Q: One loop tryptophan stands out in this target's binding site: a broad, flat, aromatic side chain that a binder can cover from several directions. The target is a UBC core domain-containing protein from a eukaryote, and the UBC fold is best known from ubiquitin-conjugating enzymes. The binder is a minibinder of 79 residues. Here are the two starting sequences.
Target sequence: MSTPARKRLMRDFKRLQQDPPAGISGAPQDNSIMLWNAVIFGPDDTPWDGGTFKLTLQFTEDYPNKPPTVRFVSRMFHPNIYADGSICLDILQNQWSPIYDVAAILTSIQVFDSFLP
Starting binder sequence: GDSEVEEIVKGMSADEIVEWLEELRKAGDYRLLARVAKATAKVYGYTDRALMRDVMEVLAKTNNSLIVQTAMDIIDEYQ

Folding the sequences together gives this model.
Amino acid sequence: MSTPARKRLMRDFKRLQQDPPAGISGAPQDNSIMLWNAVIFGPDDTPWDGGTFKLTLQFTEDYPNKPPTVRFVSRMFHPNIYADGSICLDILQNQWSPIYDVAAILTSIQVFDSFLP
Amino acid sequence: GDSEVEEIVKGMSADEIVEWLEELRKAGDYRLLARVAKATAKVYGYTDRALMRDVMEVLAKTNNSLIVQTAMDIIDEYQ
């Protein structure tokens, strides 16, 4: 039986496929709707000039009441990315709201990074 | 790698390669899309940054697990 979190993630994936925001691409990994790969680049930036980020999103059965854990998989120094690849972004912590879907999460990360030259 | 596709893309202009990738994306032929993108990166990944930007933009229009993984692999190897 599909859980509420899994049903919500299938809906989020369908919305992402139907109305993809520019500069983000994300999908569940082959074995689990709860673990995703994503690539993000800025809306006007080229993906090849160092503005491209690889990340994973790990969801729990508490989604969307709790945010996913987001980790960057690229080995890069960035002021707002911890050494383990996690990021300091308020909507993924204290400012999370269940109204955010996967497209909104990825777009928020894209916008957050684009403010850092 | 895929030496047959690599030889094909060596014979194509950048615009022709991008058009081919876009046709494959629209057709949903993600296995061939991944093969052509990987081959293009192997041939041009260190030498033609504008082409590689265009390749990545085509891949980023798909929300498919194989293609997202392909984009991640290309970034990891050639960026």
How does the starting design use that tryptophan?

A: It is Trp48 of the target, and the binder's last two helices share it. Arg49, Met52, Arg53 and Met56 reach it from the fourth helix, Ile74 and Tyr78 from the fifth. Arg49 and Arg53 also form salt bridges with target Asp49. Farther along, Asn63 and Val68 lie near target Ser25 and Gly26, while Ile75 covers target Val39. All structures and all effects on binding discussed here are computed, not measured. Each trial is judged against the best design so far.

Q: Start with Val68 to Leu, in the fifth helix. Val68 packs against target Ser25, Gly26, Asn37 and Ala38. What does the longer side chain do?

A: The predicted effect is negative, so Val68 stays. The model gives no dependable placement for Leu68, so its contacts can't be read. Both residues are nonpolar, which makes size the likelier problem: the space beside Ser25 and Gly26 may not suit a larger side chain.

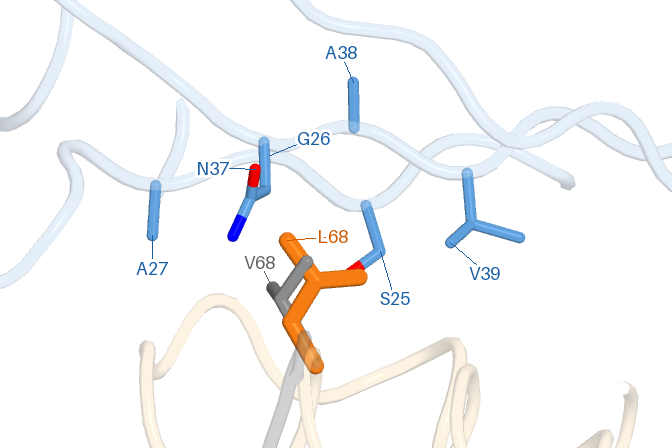
Val68 to Leu, with the old side chain in gray, the new one in orange, and target Ser25, Gly26, Ala27, Asn37, Ala38 and Val39 in blue. The close-ups each come from a single predicted structure, whose polar contacts are dashed; only those that persist from model to model count as bonds in the text.

Q: Next is Met56 to Ile, in the fourth helix. Met56 lies against target Pro47 and Trp48. Does another nonpolar residue serve as well?

A: No, the edit is predicted to weaken binding, and Met56 is kept. Where Ile56 would sit is uncertain. Polarity hardly changes, so a possible reason is shape: methionine is longer and may cover the Pro47 and Trp48 surface better.

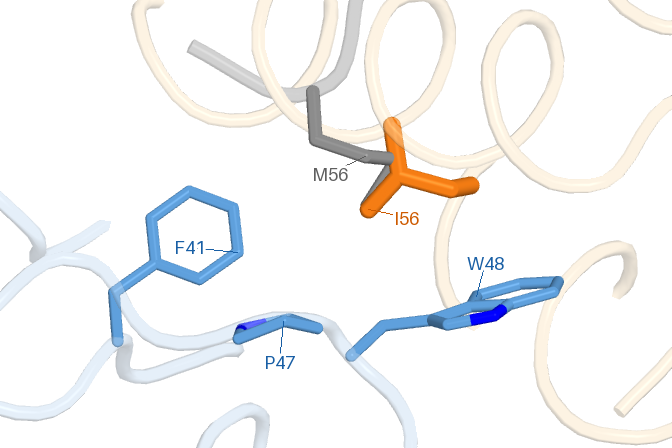
Met56 to Ile, shown with target Phe41, Pro47 and Trp48.

Q: Ser65, in the fifth helix, hydrogen-bonds to target Asp30. What about Ser65 to Asp?

A: This one is predicted to destabilize the complex, and the design keeps its serine. No reliable position emerges for the new side chain. Charge offers a simple explanation: an acid replaces a neutral partner of Asp30, and two negative charges repel.

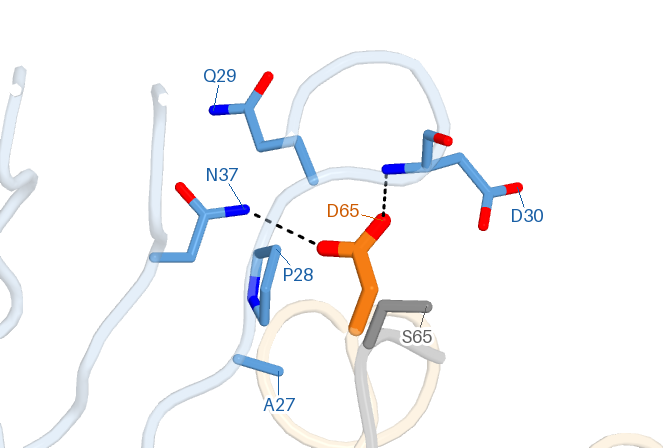
Ser65 to Asp, shown with target Ala27, Pro28, Gln29, Asp30 and Asn37.

Q: The next trial is Met72 to Asp. Met72, in the fifth helix, packs on target Asn37 and Lys54. Could an acid pair with that lysine?

A: The edit is predicted to be severely damaging, and Met72 remains. The model can't place Asp72 with confidence, so no pairing with Lys54 can be claimed. The likely cost is a charge put where an uncharged side chain had packed.

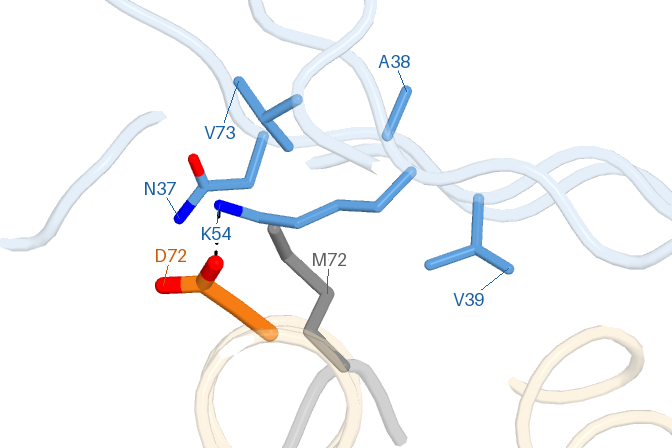
Met72 to Asp, shown with target Asn37, Ala38, Val39, Lys54 and Val73.

Q: One position earlier, Ala71 makes only a light contact with target Val39. What happens with Ala71 to Lys?

A: Binding is predicted to weaken greatly, and the alanine stays. The pose of Lys71 is too uncertain to show what it meets. A long, charged side chain in place of a small one next to nonpolar Val39 is a plausible cause.

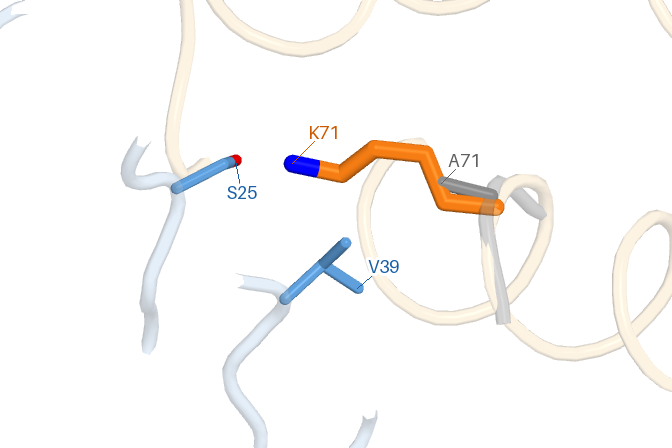
Ala71 to Lys, laid onto the earlier design's pose, with target Ser25 and Val39.

Q: The next trial combines three edits: Arg53 to Gln, Leu59 to Phe and Met72 to Tyr. Arg53 packs on target Thr46, Pro47 and Trp48 and pairs with Asp49; Leu59 grazes Ser25; Met72 packs on Asn37 and Lys54. How does the set fare?

A: Together, the edits are predicted to destabilize the complex strongly, and none is carried forward. None of the three new side chains has a trustworthy position. Losing the positive charge opposite Asp49 may contribute, but the trial can't divide the blame.

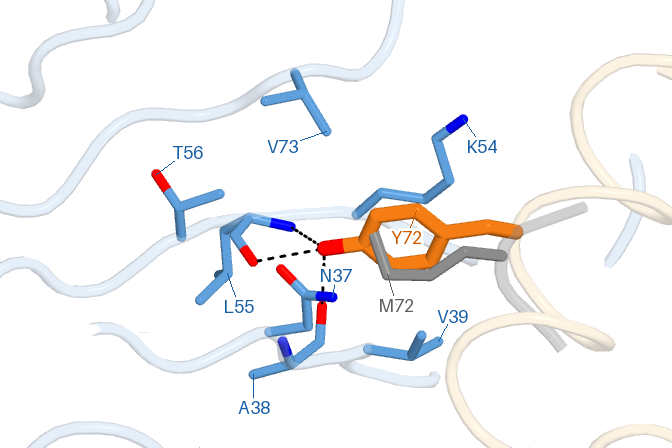
Met72 to Tyr from this set, shown with target Asn37, Ala38, Val39, Lys54, Leu55, Thr56 and Val73.

Q: Now Ala60 to Val, in the fourth helix. Ala60 packs only on target Phe41. What does a slightly larger nonpolar residue do?

A: It is predicted to strengthen binding, and Val60 becomes part of the best design so far. Val60 packs on target Gly23, Ile24, Ser25, Val39 and Phe41. The added nonpolar surface probably fills space that alanine leaves open.

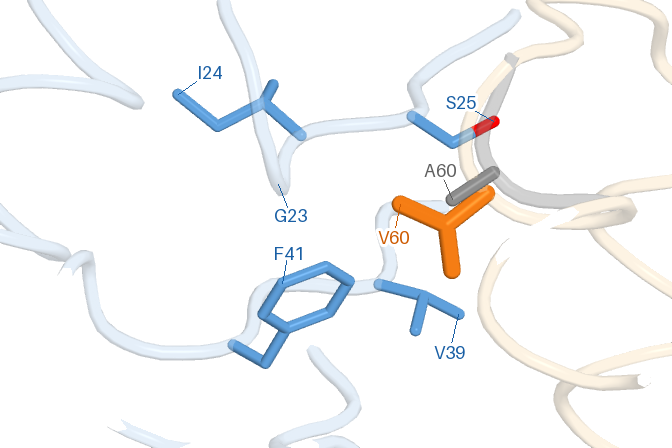
Ala60 to Val, shown with target Gly23, Ile24, Ser25, Val39 and Phe41.

Q: With Val60 in place, consider Ile75 to Thr in the fifth helix. Ile75 packs on target Val39, Thr52 and Lys54.

A: The predicted effect is negative, so Ile75 is retained. Thr75 still packs on Thr52 and Lys54 but loses Val39. Threonine is smaller and more polar, which probably makes it a poorer partner for that nonpolar valine.

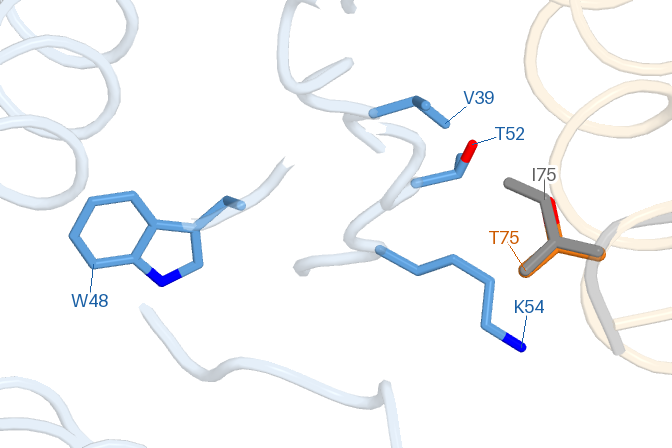
Ile75 to Thr, shown with target Val39, Trp48, Thr52 and Lys54.

Q: Tyr78, near the end of the fifth helix, packs on target Trp48. What about Tyr78 to Ala?

A: The complex is predicted to be less stable, and the tyrosine stays. Ala78 keeps no lasting contact with the target. The likely loss is the large aromatic surface that tyrosine lays against Trp48.

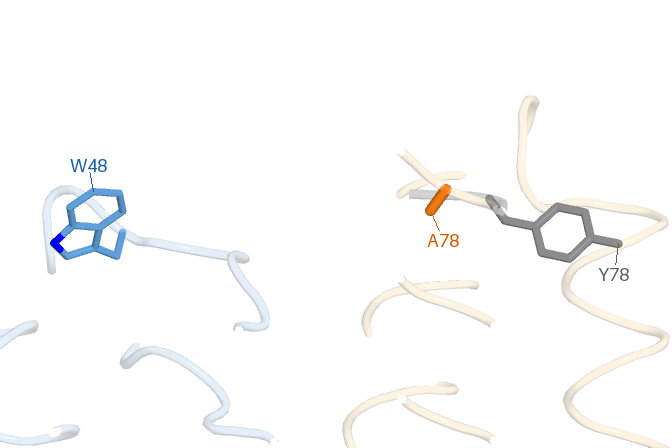
Tyr78 to Ala, shown with target Trp48.

Q: Thr62 sits in the loop between the two helices, where its backbone hydrogen-bonds to target Ser25. What about Thr62 to His?

A: The edit is predicted to be damaging and is dropped. The model doesn't settle on a position for His62. Since the known bond comes from the backbone, the side chain's role is unclear; histidine's bulk may disturb the loop, but the contacts can't confirm it.

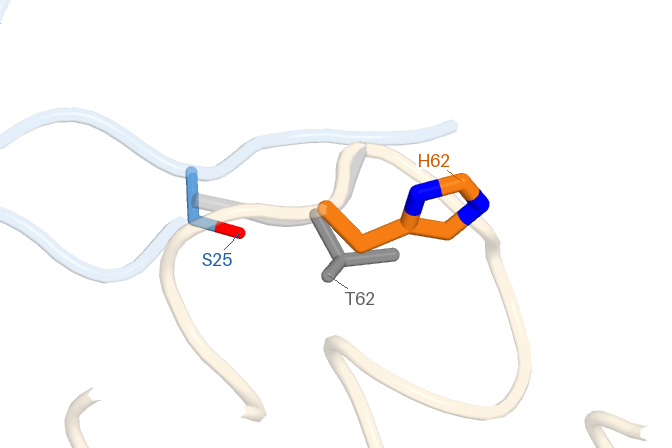
Thr62 to His, shown with target Ser25.

Q: In the fourth helix, Glu57 now only brushes target Phe41 and Pro47. Does Glu57 to Leu make better use of them?

A: Binding is predicted to weaken, and Glu57 is kept. Leu57 does pack on Phe41, but Val60 loses its own contact there. The new side chain seems to displace a useful neighbor rather than add to it.

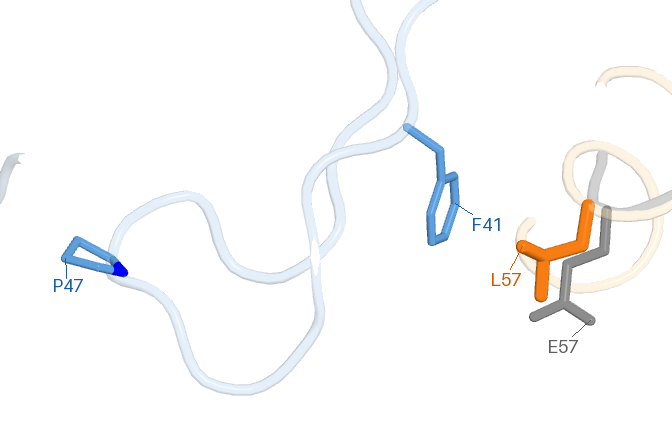
Glu57 to Leu, shown with target Phe41 and Pro47.

Q: Position 72 comes up again, with Met72 to Thr. The methionine still packs on target Asn37 and Lys54.

A: The edit is predicted to be tolerated, with binding about the same, so the best design so far keeps Met72. Thr72 still packs on both residues. Nearby, Asn63 gains Ser25 and Val68 gains Ala27, while Val60 loses Ser25 and the Thr62 backbone bond to Ser25 disappears. These shifts may roughly cancel; threonine is also uncharged.

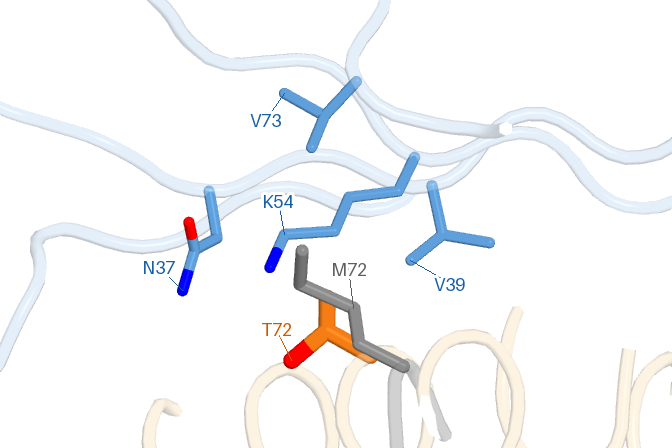
Met72 to Thr, shown with target Asn37, Val39, Lys54 and Val73.

Q: Binder Gly45, in a loop, lightly touches target Trp48. What would a second tryptophan do there, with Gly45 to Trp?

A: It is predicted to weaken binding, and the glycine stays. Trp45 finds no steady contact with the target, so its large aromatic surface isn't put to use. The contacts don't show why the result is worse rather than neutral.

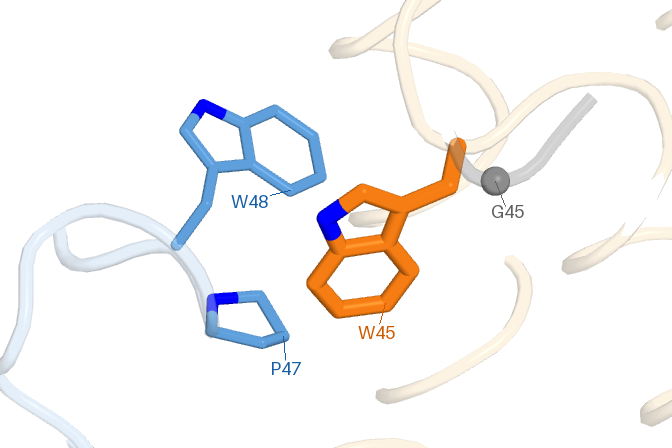
Gly45 to Trp, shown with target Pro47 and Trp48.

Q: Another triple follows: Arg53 to Gly, Thr62 to Ile and Gln69 to Arg. In the current model, Arg53 only skims target Thr46, Pro47, Trp48 and Asp49; the Thr62 backbone bonds to Ser25; Gln69 hydrogen-bonds to Asn37.

A: As a set, the edits are predicted to be advantageous, and all three join the best design so far. Arg69 forms a salt bridge with target Asp30. Gly53 and Ile62 touch the target only lightly, and the Thr62 backbone bond is gone. Around them, Asn63 gains Ser25 while Val60 loses it. The new charge pairing is a likely contributor, but the trial doesn't separate the three edits.

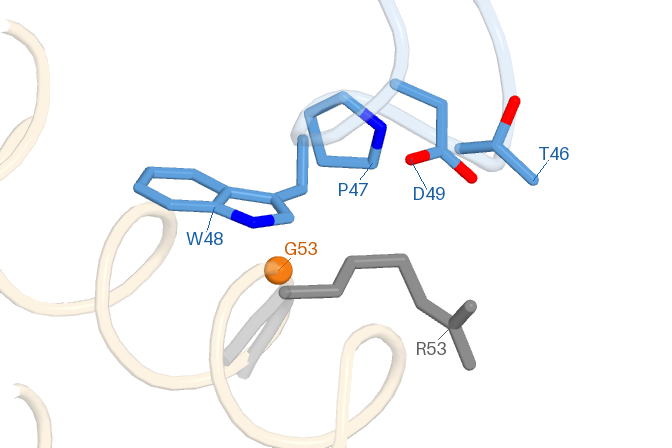
Arg53 to Gly from this set, shown with target Thr46, Pro47, Trp48 and Asp49.

Q: Next to that glycine, Asp54 has no steady contact with the target. What about Asp54 to Asn?

A: The predicted effect is neutral, and the edit isn't carried forward. Asn54 has no steady target contact either. Removing a charge this far from the partner probably changes little at the interface.

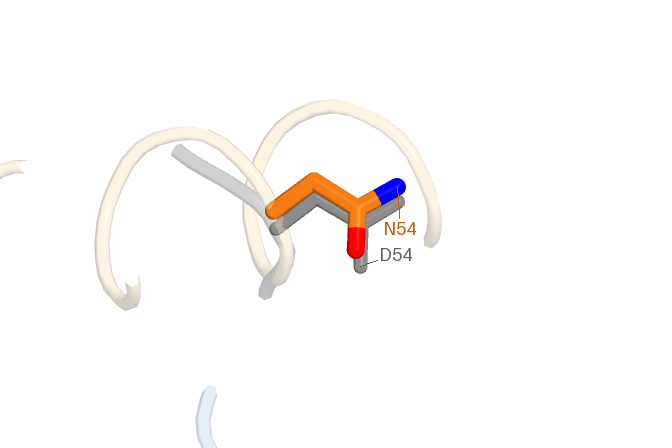
Asp54 to Asn, where no target residue is close enough to be drawn.

Q: Now three edits at once: Met52 to Glu, Glu57 to Leu and Met72 to Glu. Met52 packs on target Trp48, Glu57 on Pro47, and Met72 on Asn37 and Lys54.

A: The combination is predicted to weaken binding severely, and all three are rejected. The model offers no reliable placement for any of the new residues. Replacing two nonpolar methionines with acids is a likely source of trouble, though the share of each edit is unknown.

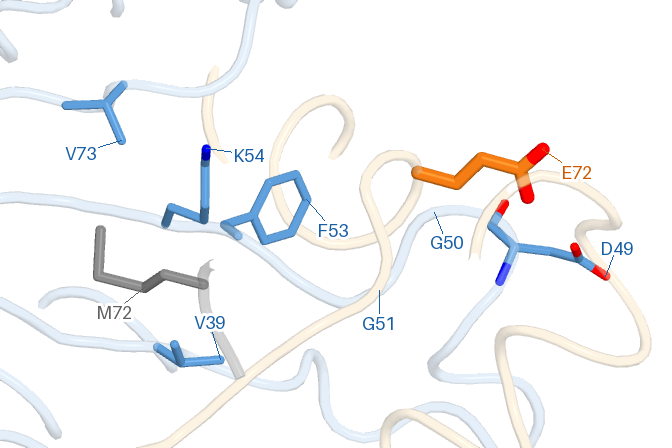
Met72 to Glu from this set, laid onto the earlier design's pose, with target Val39, Asp49, Gly50, Gly51, Phe53, Lys54 and Val73.

Q: Binder Arg49 packs on target Trp48 and forms a salt bridge with target Asp49. What does reversing the charge do, with Arg49 to Glu?

A: It is predicted to destabilize the complex, so the arginine stays. Glu49 still packs on Trp48, but its negative charge now lies close to that of Asp49. Attraction has probably given way to repulsion.

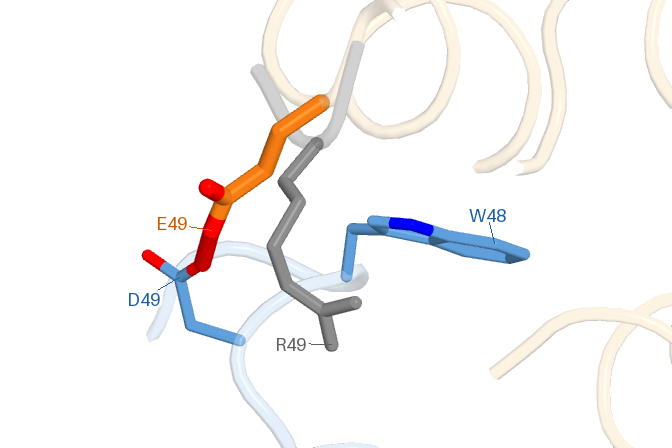
Arg49 to Glu, shown with target Trp48 and Asp49.

Q: Back to position 60, with Val60 to Ile. Val60 currently packs on target Gly23, Ile24, Val39 and Phe41.

A: The edit is predicted to strengthen binding, and Ile60 enters the best design so far. It holds all of those contacts and adds Ser25. One more carbon of nonpolar surface likely fills the site a little better.

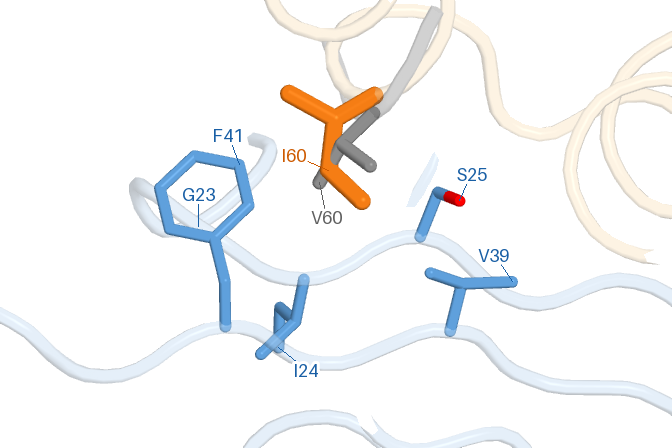
Val60 to Ile, shown with target Gly23, Ile24, Ser25, Val39 and Phe41.

Q: Ile60 now packs on target Gly23, Ile24, Ser25, Val39 and Phe41. What about a larger aromatic residue, with Ile60 to Tyr?

A: This is predicted to be highly damaging, and Ile60 is kept. Tyr60 packs on Ser25, Val39, Phe41 and Pro47 but gives up Gly23 and Ile24. Elsewhere, the Ile62 backbone bonds to Ser25 and Met72 gains Val39, while Glu57 loses Pro47, Asn63 loses Ser25 and Val68 loses Ala38. Tyrosine is probably too large here, and it disturbs its neighbors.

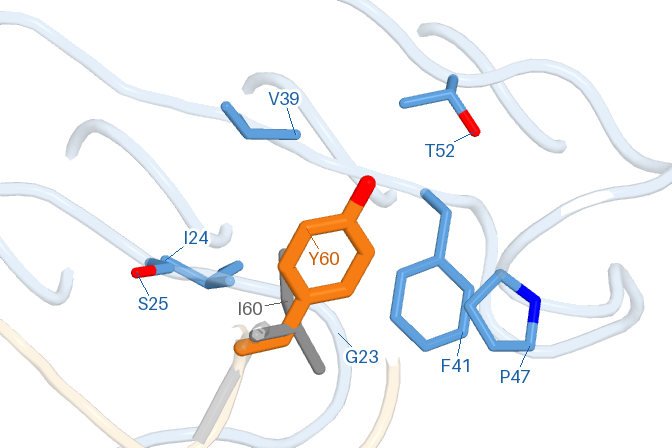
Ile60 to Tyr, shown with target Gly23, Ile24, Ser25, Val39, Phe41, Pro47 and Thr52.

Q: Which design comes out best overall, and how does it differ from the start?

A: The best is the one carrying Ile60, Gly53, Ile62 and Arg69. It is predicted to bind far better than the starting design, and its modelled interface is confident.
Final binder sequence: GDSEVEEIVKGMSADEIVEWLEELRKAGDYRLLARVAKATAKVYGYTDRALMGDVMEVLIKINNSLIVRTAMDIIDEYQ

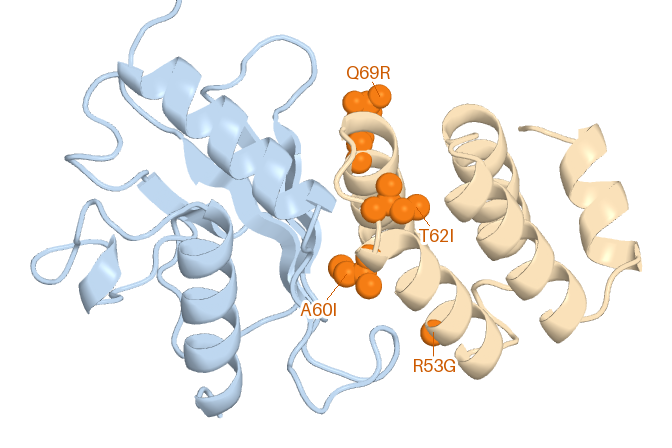
The whole final complex, with the target in pale blue, the binder in pale orange, and the side chains that differ from the start as orange spheres.

Q: What, then, does this target want from a binder?

A: Around Trp48, the predictions favor broad coverage: Met56 and Tyr78, each supported by a single edit, with Met52 and Ile74 beside them. Met52 was changed only within a group, and Ile74 was never tested. Binder position 49 favors a positive charge, to pair with target Asp49.

At position 60, the site lined by Gly23, Ile24, Ser25, Val39 and Phe41 favors a compact nonpolar side chain. Valine is predicted to beat alanine, and isoleucine to beat valine, but tyrosine goes too far. Position 68 favors valine over leucine, and position 75 favors isoleucine, which covers Val39.

Near target Asp30, the predictions disfavor an acid at position 65. Arginine at 69 pairs with Asp30, though it arrived with Gly53 and Ile62, so its own value is unproven. Position 62 is equally unsettled: histidine is predicted to hurt, while isoleucine appears only in that favorable set.

Position 72 accepts methionine or threonine. Aspartate is predicted to be very damaging there; glutamate and tyrosine fail only in groups, so the case against them is weaker. Leucine at 57, lysine at 71 and tryptophan at 45 are also best avoided.

In short, the predictions favor nonpolar side chains sized to their site, positive charges facing Asp49 and perhaps Asp30, and no extra bulk or charge where the fit is already close.